Biochemist: The target is ribosomal protein L14E from Catonella.

Target sequence: MELKSGMLAISKAGHDKGELYVISSVEGKFAFLINGKKYTKLHSKKKNLLHIQPIHIDYKDVIKNAGKQFKRENFNNEDVAFAIKLYKREMVADTGKETNV

Starting minibinder: MEYNIEIELYKEDDYLFIEVYAYNENGKLVLEVQFYFEKNGEVAKYMVFEDFEYSEELVKELIKLAQDISKKFGFNQEIEED

Backbone model:
Amino acid sequence: MELKSGMLAISKAGHDKGELYVISSVEGKFAFLINGKKYTKLHSKKKNLLHIQPIHIDYKDVIKNAGKQFKRENFNNEDVAFAIKLYKREMVADTGKETNV
Amino acid sequence: MEYNIEIELYKEDDYLFIEVYAYNENGKLVLEVQFYFEKNGEVAKYMVFEDFEYSEELVKELIKLAQDISKKFGFNQEIEED
């Protein structure tokens, strides 16, 4: 499955293991990651592709699937941060269903 | 002012990647710096991500440290801000 700009990704190694990002771009062996806060498109975090796990959903679709109106096509820091927040809420809900059953 | 420093090194045949995390006396992350050295590159690059106020000398000291580490791994590049 090919990595694409806009996809969510989770760090699977290093100091930030478990952190969620959106892929801004891929160049060579590295992805450039954003979260709409400390890491933005113009100031992105670099990570080796082997240290990330792509989540094959675009951040814009995360917002749309949550029932929010969304018409922007261009990257926006607030939308990226919001999509990550929404996705984290669904992860917590699903994990809670699996414990001690 | 004292900082607690954590360093992560990722070395391959064609690159050296150094991530530095600096924490203040209260345990708050104040600075993250990524250094990227490439075997075929003319210059190495670094990028600073800040969360809190930090000493201006801290980045200069981290650059010197990253340079010293890079030389031990066979990289001899000047470092520039990305």
């Amino acid at each position: 499955m090919e990595l694409k700009s806009g996809m969510l990704a989770i760090s699977k190694a290093g100091h930030d293991k478990g952190e969620l990002y959106v892929i801004s771009s891929v160049e060579g062996k590295f992805a450039f990651l954003i979260n709409g806060k400390k890491y933005t498109k113009l100031h992105s975090k670099k990570k080796n592709l082997l240290h990330i796990q792509p989540i094959h959903i675009d951040y814009k679709d995360v917002i749309k699937n949550a029932g929010k109106q969304f018409k922007r096509e261009n990257f926006n820091n607030e939308d990226v941060a919001f999509a990550i927040k929404l996705y984290k809420r669904e992860m917590v809900a699903d994990t809670g269903k699996e414990t001690n059953v | 002012m004292e900082y607690n420093i954590e360093i992560e090194l990722y070395k391959e045949d064609d690159y050296l990647f150094i991530e530095v995390y600096a924490y203040n006396e209260n345990g708050k992350l104040v600075l993250e710096v990524q250094f990227y050295f490439e075997k075929n590159g003319e210059v190495a690059k670094y990028m600073v991500f800040e969360d809190f106020e930090y000493s201006e000398e801290l980045v200069k000291e981290l650059i010197k440290l990253a340079q010293d580490i890079s030389k031990k791994f066979g990289f001899n590049q000047e470092i520039e801000e990305d």

Structural biologist: Every structure and effect here comes from prediction, with no binding measured.

Biochemist: How would you categorise F49->I in the binder: affinity-enhancing, reducing or neutral?

Structural biologist: Strongly affinity-reducing, by prediction. On the binder's fourth strand, F49 lies against target K38, Y39, H43, S44 and K45, whereas the mutant has no reliable placement. A compact, branched side chain probably cannot cover that patch as a flat ring does.

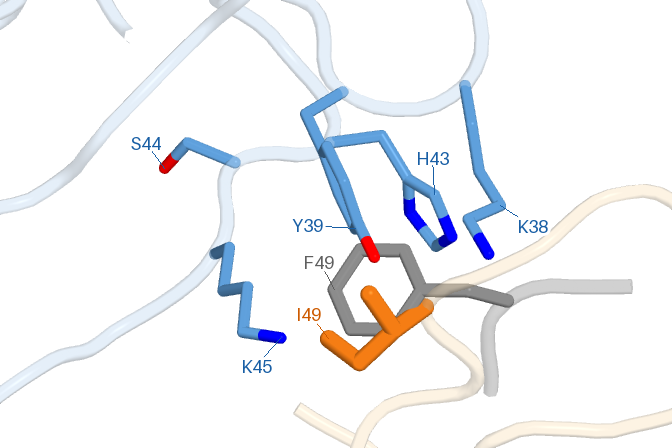
F49->I on the starting pose near target K38, Y39 and H43, with the old side chain gray, the new orange and target residues blue. Each close-up shows one of several predicted models, with close polar atoms joined by dashes; a bond that most other predictions lack is treated as absent in the text.

Biochemist: Would Q34->L with F49->W strengthen the grip?

Structural biologist: No, the predicted grip is far weaker, with no dependable pose. Binder Q34, on the third strand, hydrogen-bonds to the target's K46 backbone, which leucine's side chain cannot do. Tryptophan may also be too bulky at 49, but either substitution could be responsible.

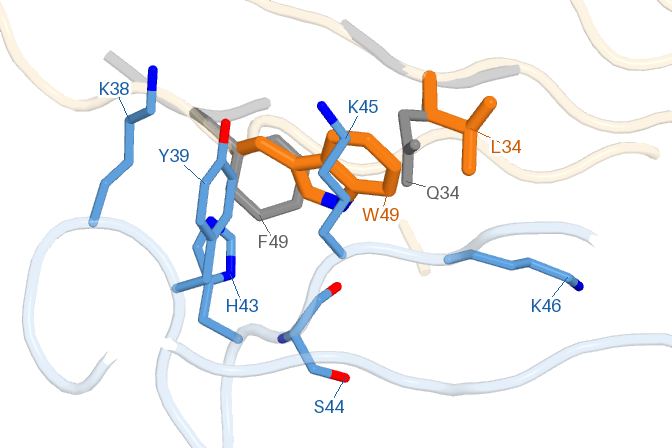
Q34->L and F49->W on the starting pose near target Y39, H43 and K46.

Biochemist: Your verdict on N24->D, F49->I and E50->P: help, hindrance or neither?

Structural biologist: A major predicted hindrance, leaving the docking uncertain. The binder's loop residue N24 has no lasting target contact, and its E50 only grazes target K38. Losing the F49 ring could suffice to explain this.

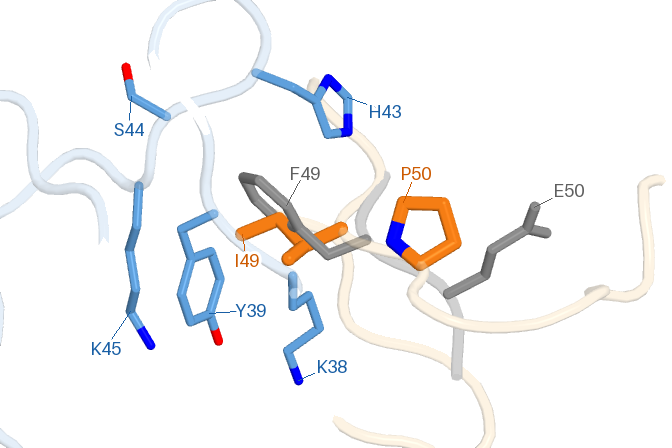
F49->I and E50->P on the starting pose near target K38, Y39 and H43.

Biochemist: Where do E8->L and V48->H fall?

Structural biologist: They sharply reduce predicted affinity, and no convincing complex forms. Binder E8, on the first strand, rests on target G14 and hydrogen-bonds to the H15 backbone, a bond leucine cannot keep. Binder V48 bonds to target H43 through its own backbone, which histidine might shift. I can't separate the effects.

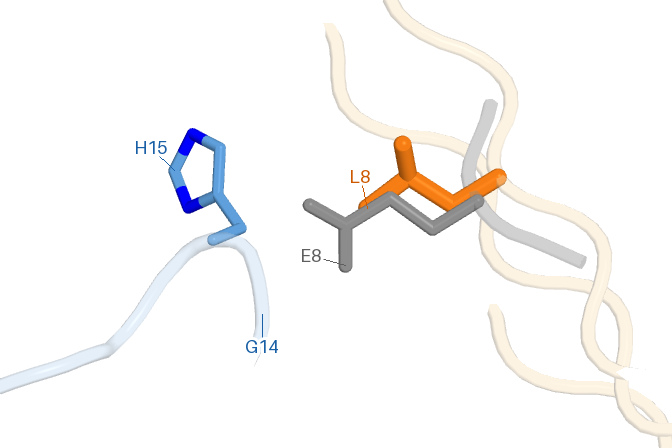
E8->L on the starting pose near target G14 and H15.

Biochemist: Would E50->P, E53->D and D82->E tighten binding?

Structural biologist: Yes, predicted binding strengthens, and this mutant becomes the template, the design that further substitutions build on. None of the new residues steadily touches the target. Binder Y21 gains a hydrogen bond to target K45 while F49 loses touch with that lysine, but the contacts don't really explain the gain.

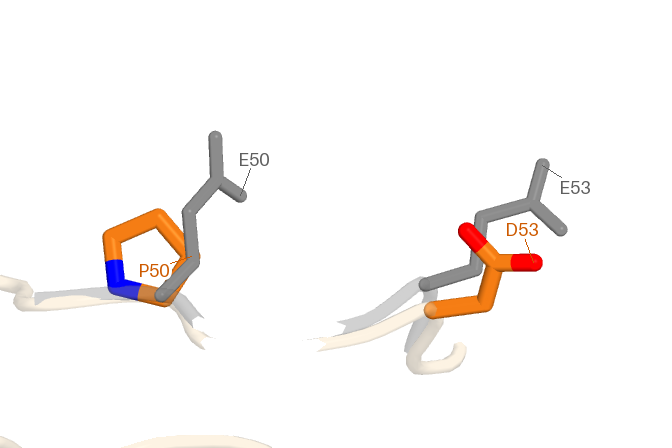
E50->P and E53->D, with no target residue close enough to draw.

Biochemist: Do E32->K and Q34->L help or hinder?

Structural biologist: They hinder greatly in the prediction, which finds no settled pose. Binder E32, on the third strand, forms salt bridges with target K38 and K45 and hydrogen-bonds to Y39. Lysine there would plausibly be repelled, though the binder also gives up Q34's hydrogen bond.

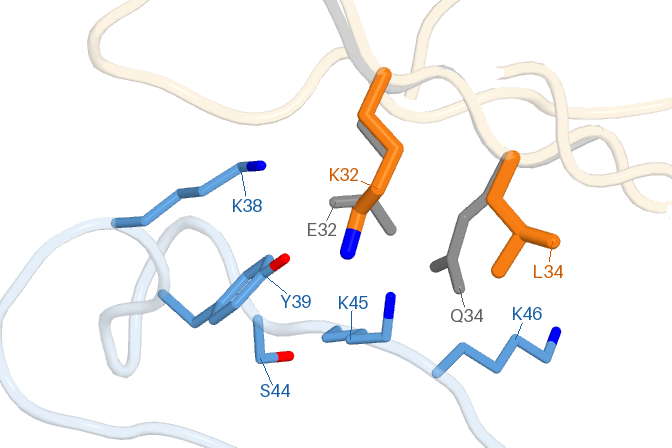
E32->K and Q34->L on the template's pose near target K38, Y39, K45 and K46.

Biochemist: How would you class F17->I with F49->L?

Structural biologist: As strongly affinity-reducing in the model, without a trustworthy pose. Binder F17, on the second strand, sits against target F30 and K46. Both substitutions remove rings, and leucine may share isoleucine's shortcoming at 49, though it isn't tested alone.

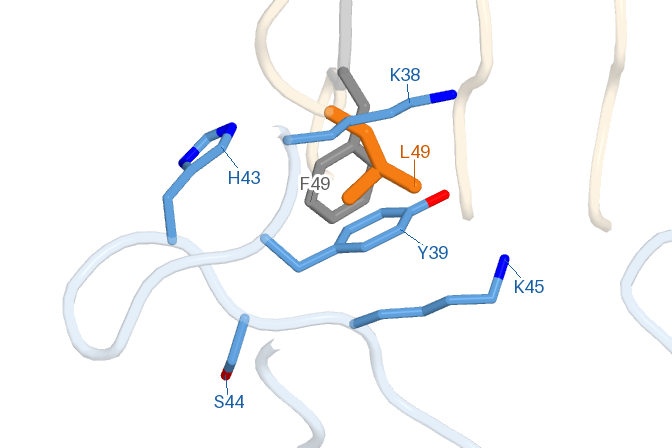
F49->L on the template's pose near target K38, Y39 and H43.

Biochemist: Would F49->I alone strengthen this template's grip?

Structural biologist: No, the expected grip is much weaker. Binder F49 covers target K38, Y39, H43 and S44 here, and with isoleucine the placement becomes unreliable. Hydrophobicity alone seems insufficient.

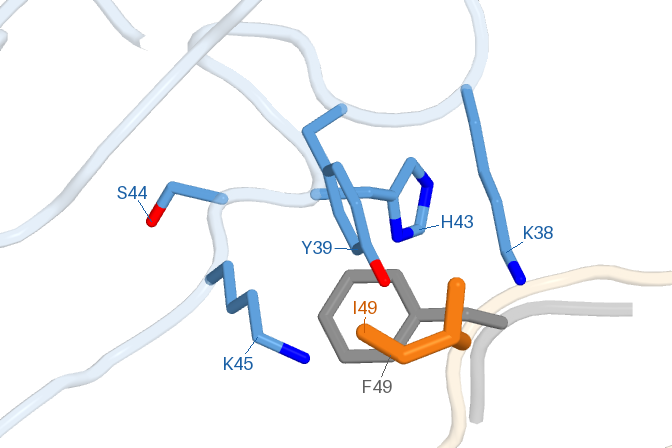
F49->I near target K38, Y39, H43, S44 and K45.

Biochemist: What's your verdict on Y10->E?

Structural biologist: A predicted help, so it joins the template. On the binder's first strand, Y10 simply leans on target H51. Glutamate keeps that contact and adds hydrogen bonds to target N48 and H51. A flexible acceptor may suit this polar spot, and its charge may complement the lysine-rich face.

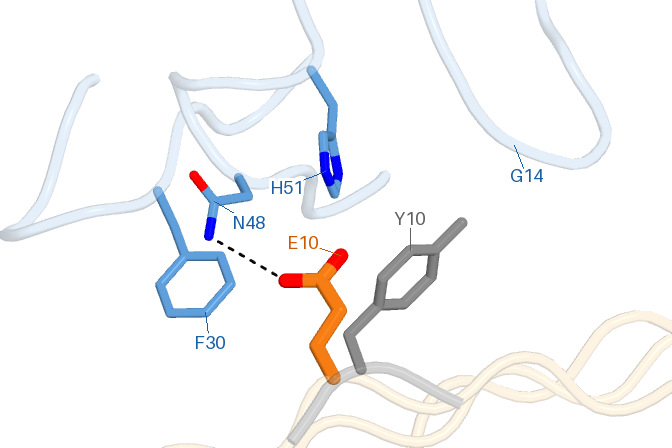
Y10->E near target G14, F30, N48 and H51.

Biochemist: Which category fits E10->W, D14->E and E32->A?

Structural biologist: Affinity-reducing, with a large predicted drop and no clear docking. Tryptophan replaces the binder's glutamate facing target N48 and H51, while alanine cannot bridge to target K38 and K45. Binder D14 only brushes target K29 here, so I suspect the lost acids, without knowing which matters more.

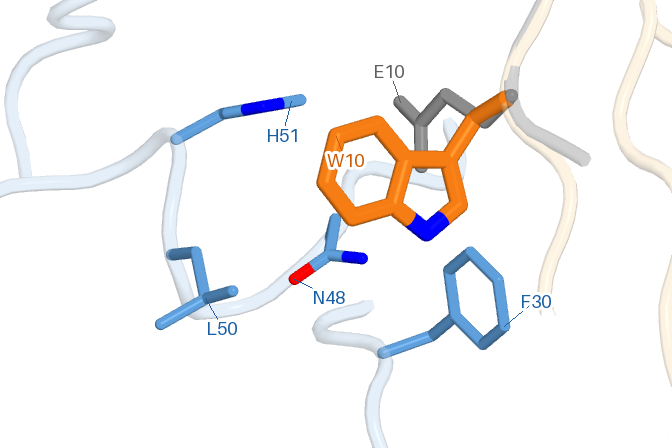
E10->W on the template's pose near target F30, N48, L50 and H51.

Biochemist: With E10 in place, would F49->I improve the hold?

Structural biologist: No, the modelled hold weakens greatly. Isoleucine reaches target K38, Y39 and H43, but misses S44 and K45. Binder D51 loses its salt bridge to target K38, and binder Q34 stops packing against target K46. A new hydrogen bond from binder E6 to target H15 apparently cannot compensate.

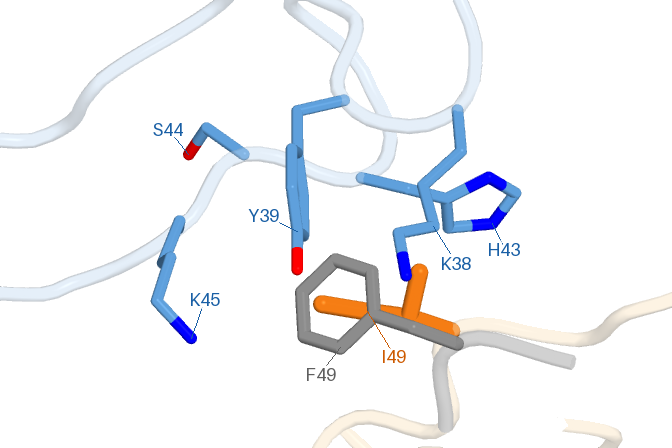
F49->I near target K38, Y39, H43, S44 and K45.

Biochemist: Are F17->M and M47->R a help, a hindrance or neither?

Structural biologist: Neither, really, by prediction, so the template stays. Binder M17 keeps target K46 but loses F30. On the fourth strand, arginine trades M47's contact with target H43 for packing on target F32 and hydrogen bonds to S44. Meanwhile binder E10 loses its hydrogen bonds, and binder E19 its salt bridge to target K45. Gains and losses may cancel.

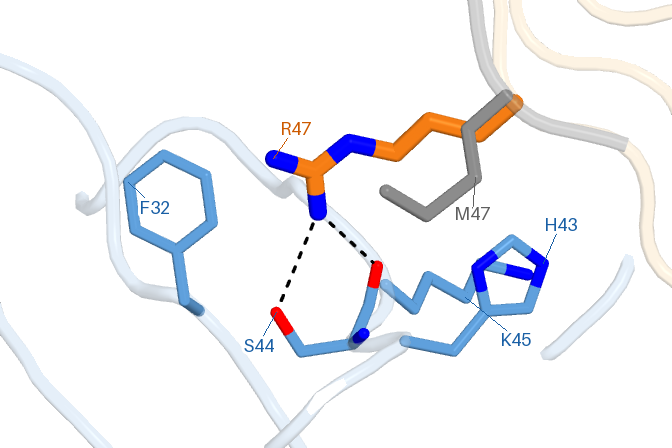
M47->R near target F32, H43, S44 and K45.

Biochemist: How do you categorise F17->M with Y36->L?

Structural biologist: Affinity-enhancing, as computed, and both enter the template. The binder's original rings each contact target F30 and K46. Now M17 only skims them, and L36, on the third strand, keeps just F30. Binder E82 gains a salt bridge to target K46, perhaps because smaller side chains leave room, though neither substitution can take sole credit. Binder E10's hydrogen bonds and E19's salt bridge disappear here too, so they seem dispensable.

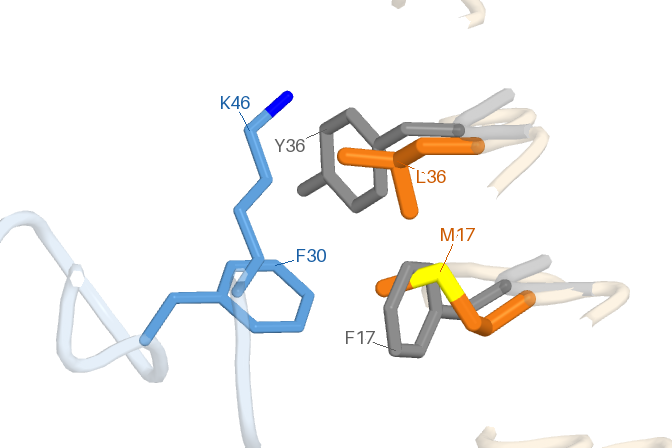
F17->M and Y36->L near target F30 and K46.

Biochemist: Would E10->G with F49->N strengthen binding?

Structural biologist: No, predicted binding falls steeply, and the pose is unresolved. Glycine removes the binder side chain touching target H51 and may loosen the strand. Small, polar asparagine seems a poor substitute for the ring against target Y39 and H43. Either could contribute.

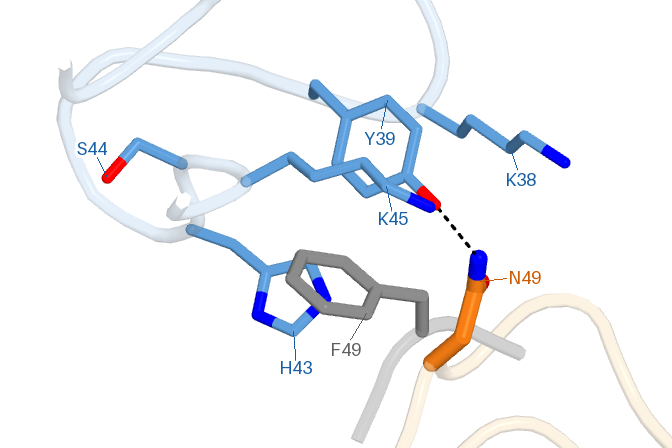
F49->N near target K38, Y39, H43, S44 and K45.

Biochemist: And your verdict on L36->M with F49->Y?

Structural biologist: A predicted hindrance, though a less drastic one. Binder M36 touches target K46 as well as F30. Tyrosine keeps most of the ring's contacts and hydrogen-bonds to the target's S44 backbone, but loses K45. Binder E32 stops packing on target Y39, and binder E82 loses its bridge to target K46. Those losses may outweigh the gains, which include binder E10 bonding to target H51 again.

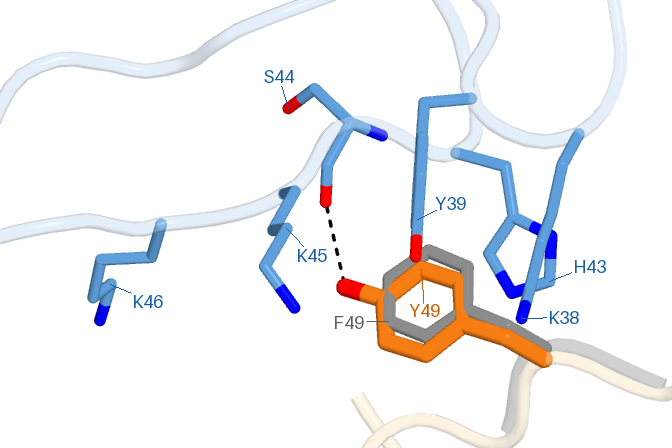
F49->Y near target K38, Y39, H43, S44, K45 and K46.

Biochemist: Is D14->Q affinity-enhancing, reducing or neutral?

Structural biologist: Affinity-reducing, the model predicts. In this template, the binder's loop residue D14 forms a salt bridge with target K29, while neutral glutamine makes no lasting contact. Binder D51 also loses its bridge to target K38. The charge probably helps anchor this edge.

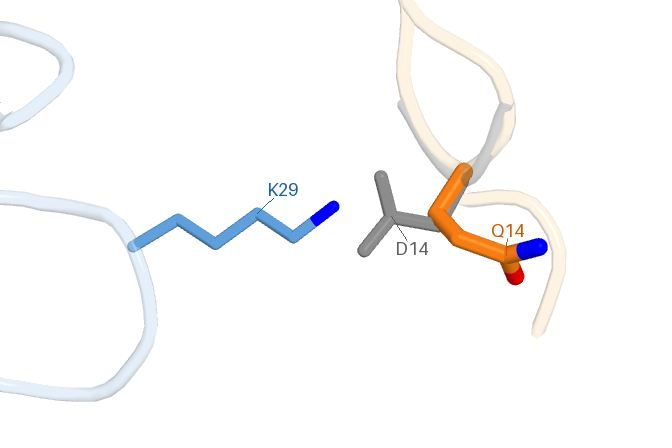
D14->Q near target K29.

Biochemist: Which design comes out best overall?

Structural biologist: The template carrying Y10->E, F17->M, Y36->L, E50->P, E53->D and D82->E. It is predicted to bind far better than the start, with a confidently modelled interface.

Its sequence: MEYNIEIELEKEDDYLMIEVYAYNENGKLVLEVQFLFEKNGEVAKYMVFPDFDYSEELVKELIKLAQDISKKFGFNQEIEEE

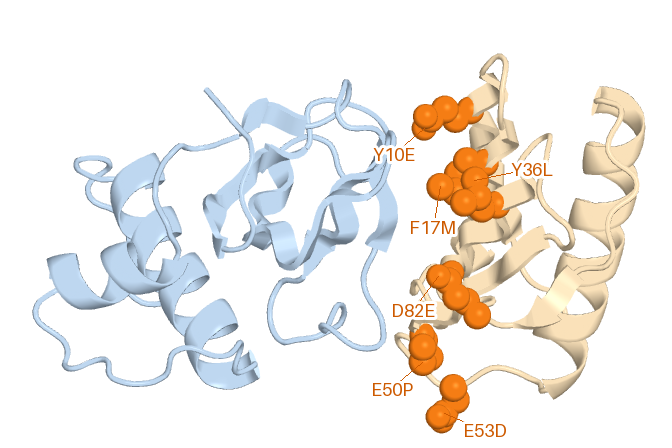
The whole final complex, with the target pale blue, the binder pale orange and side chains differing from the start as orange spheres.

Biochemist: So what does this target want from a binder?

Structural biologist: The predictions favor phenylalanine at binder position 49, spread across target K38, Y39 and H43 through K45, with acids facing the lysines: binder D14 to target K29, E32 to K38 and K45, D51 to K38, and E82 to K46. They favor glutamate over tyrosine at binder 10, beside target H51, and methionine at 17 together with leucine at 36, near target F30.

The best model also retains hydrogen bonds from binder E8 and Y23 to target H15, Y15 to N48, and Q34 to the K46 backbone. Avoid isoleucine at binder 49 and glutamine at 14. Other replacements at 49, leucine at 8 or 34, and removal of the acid at 32 also look risky, although that evidence comes only from combined substitutions.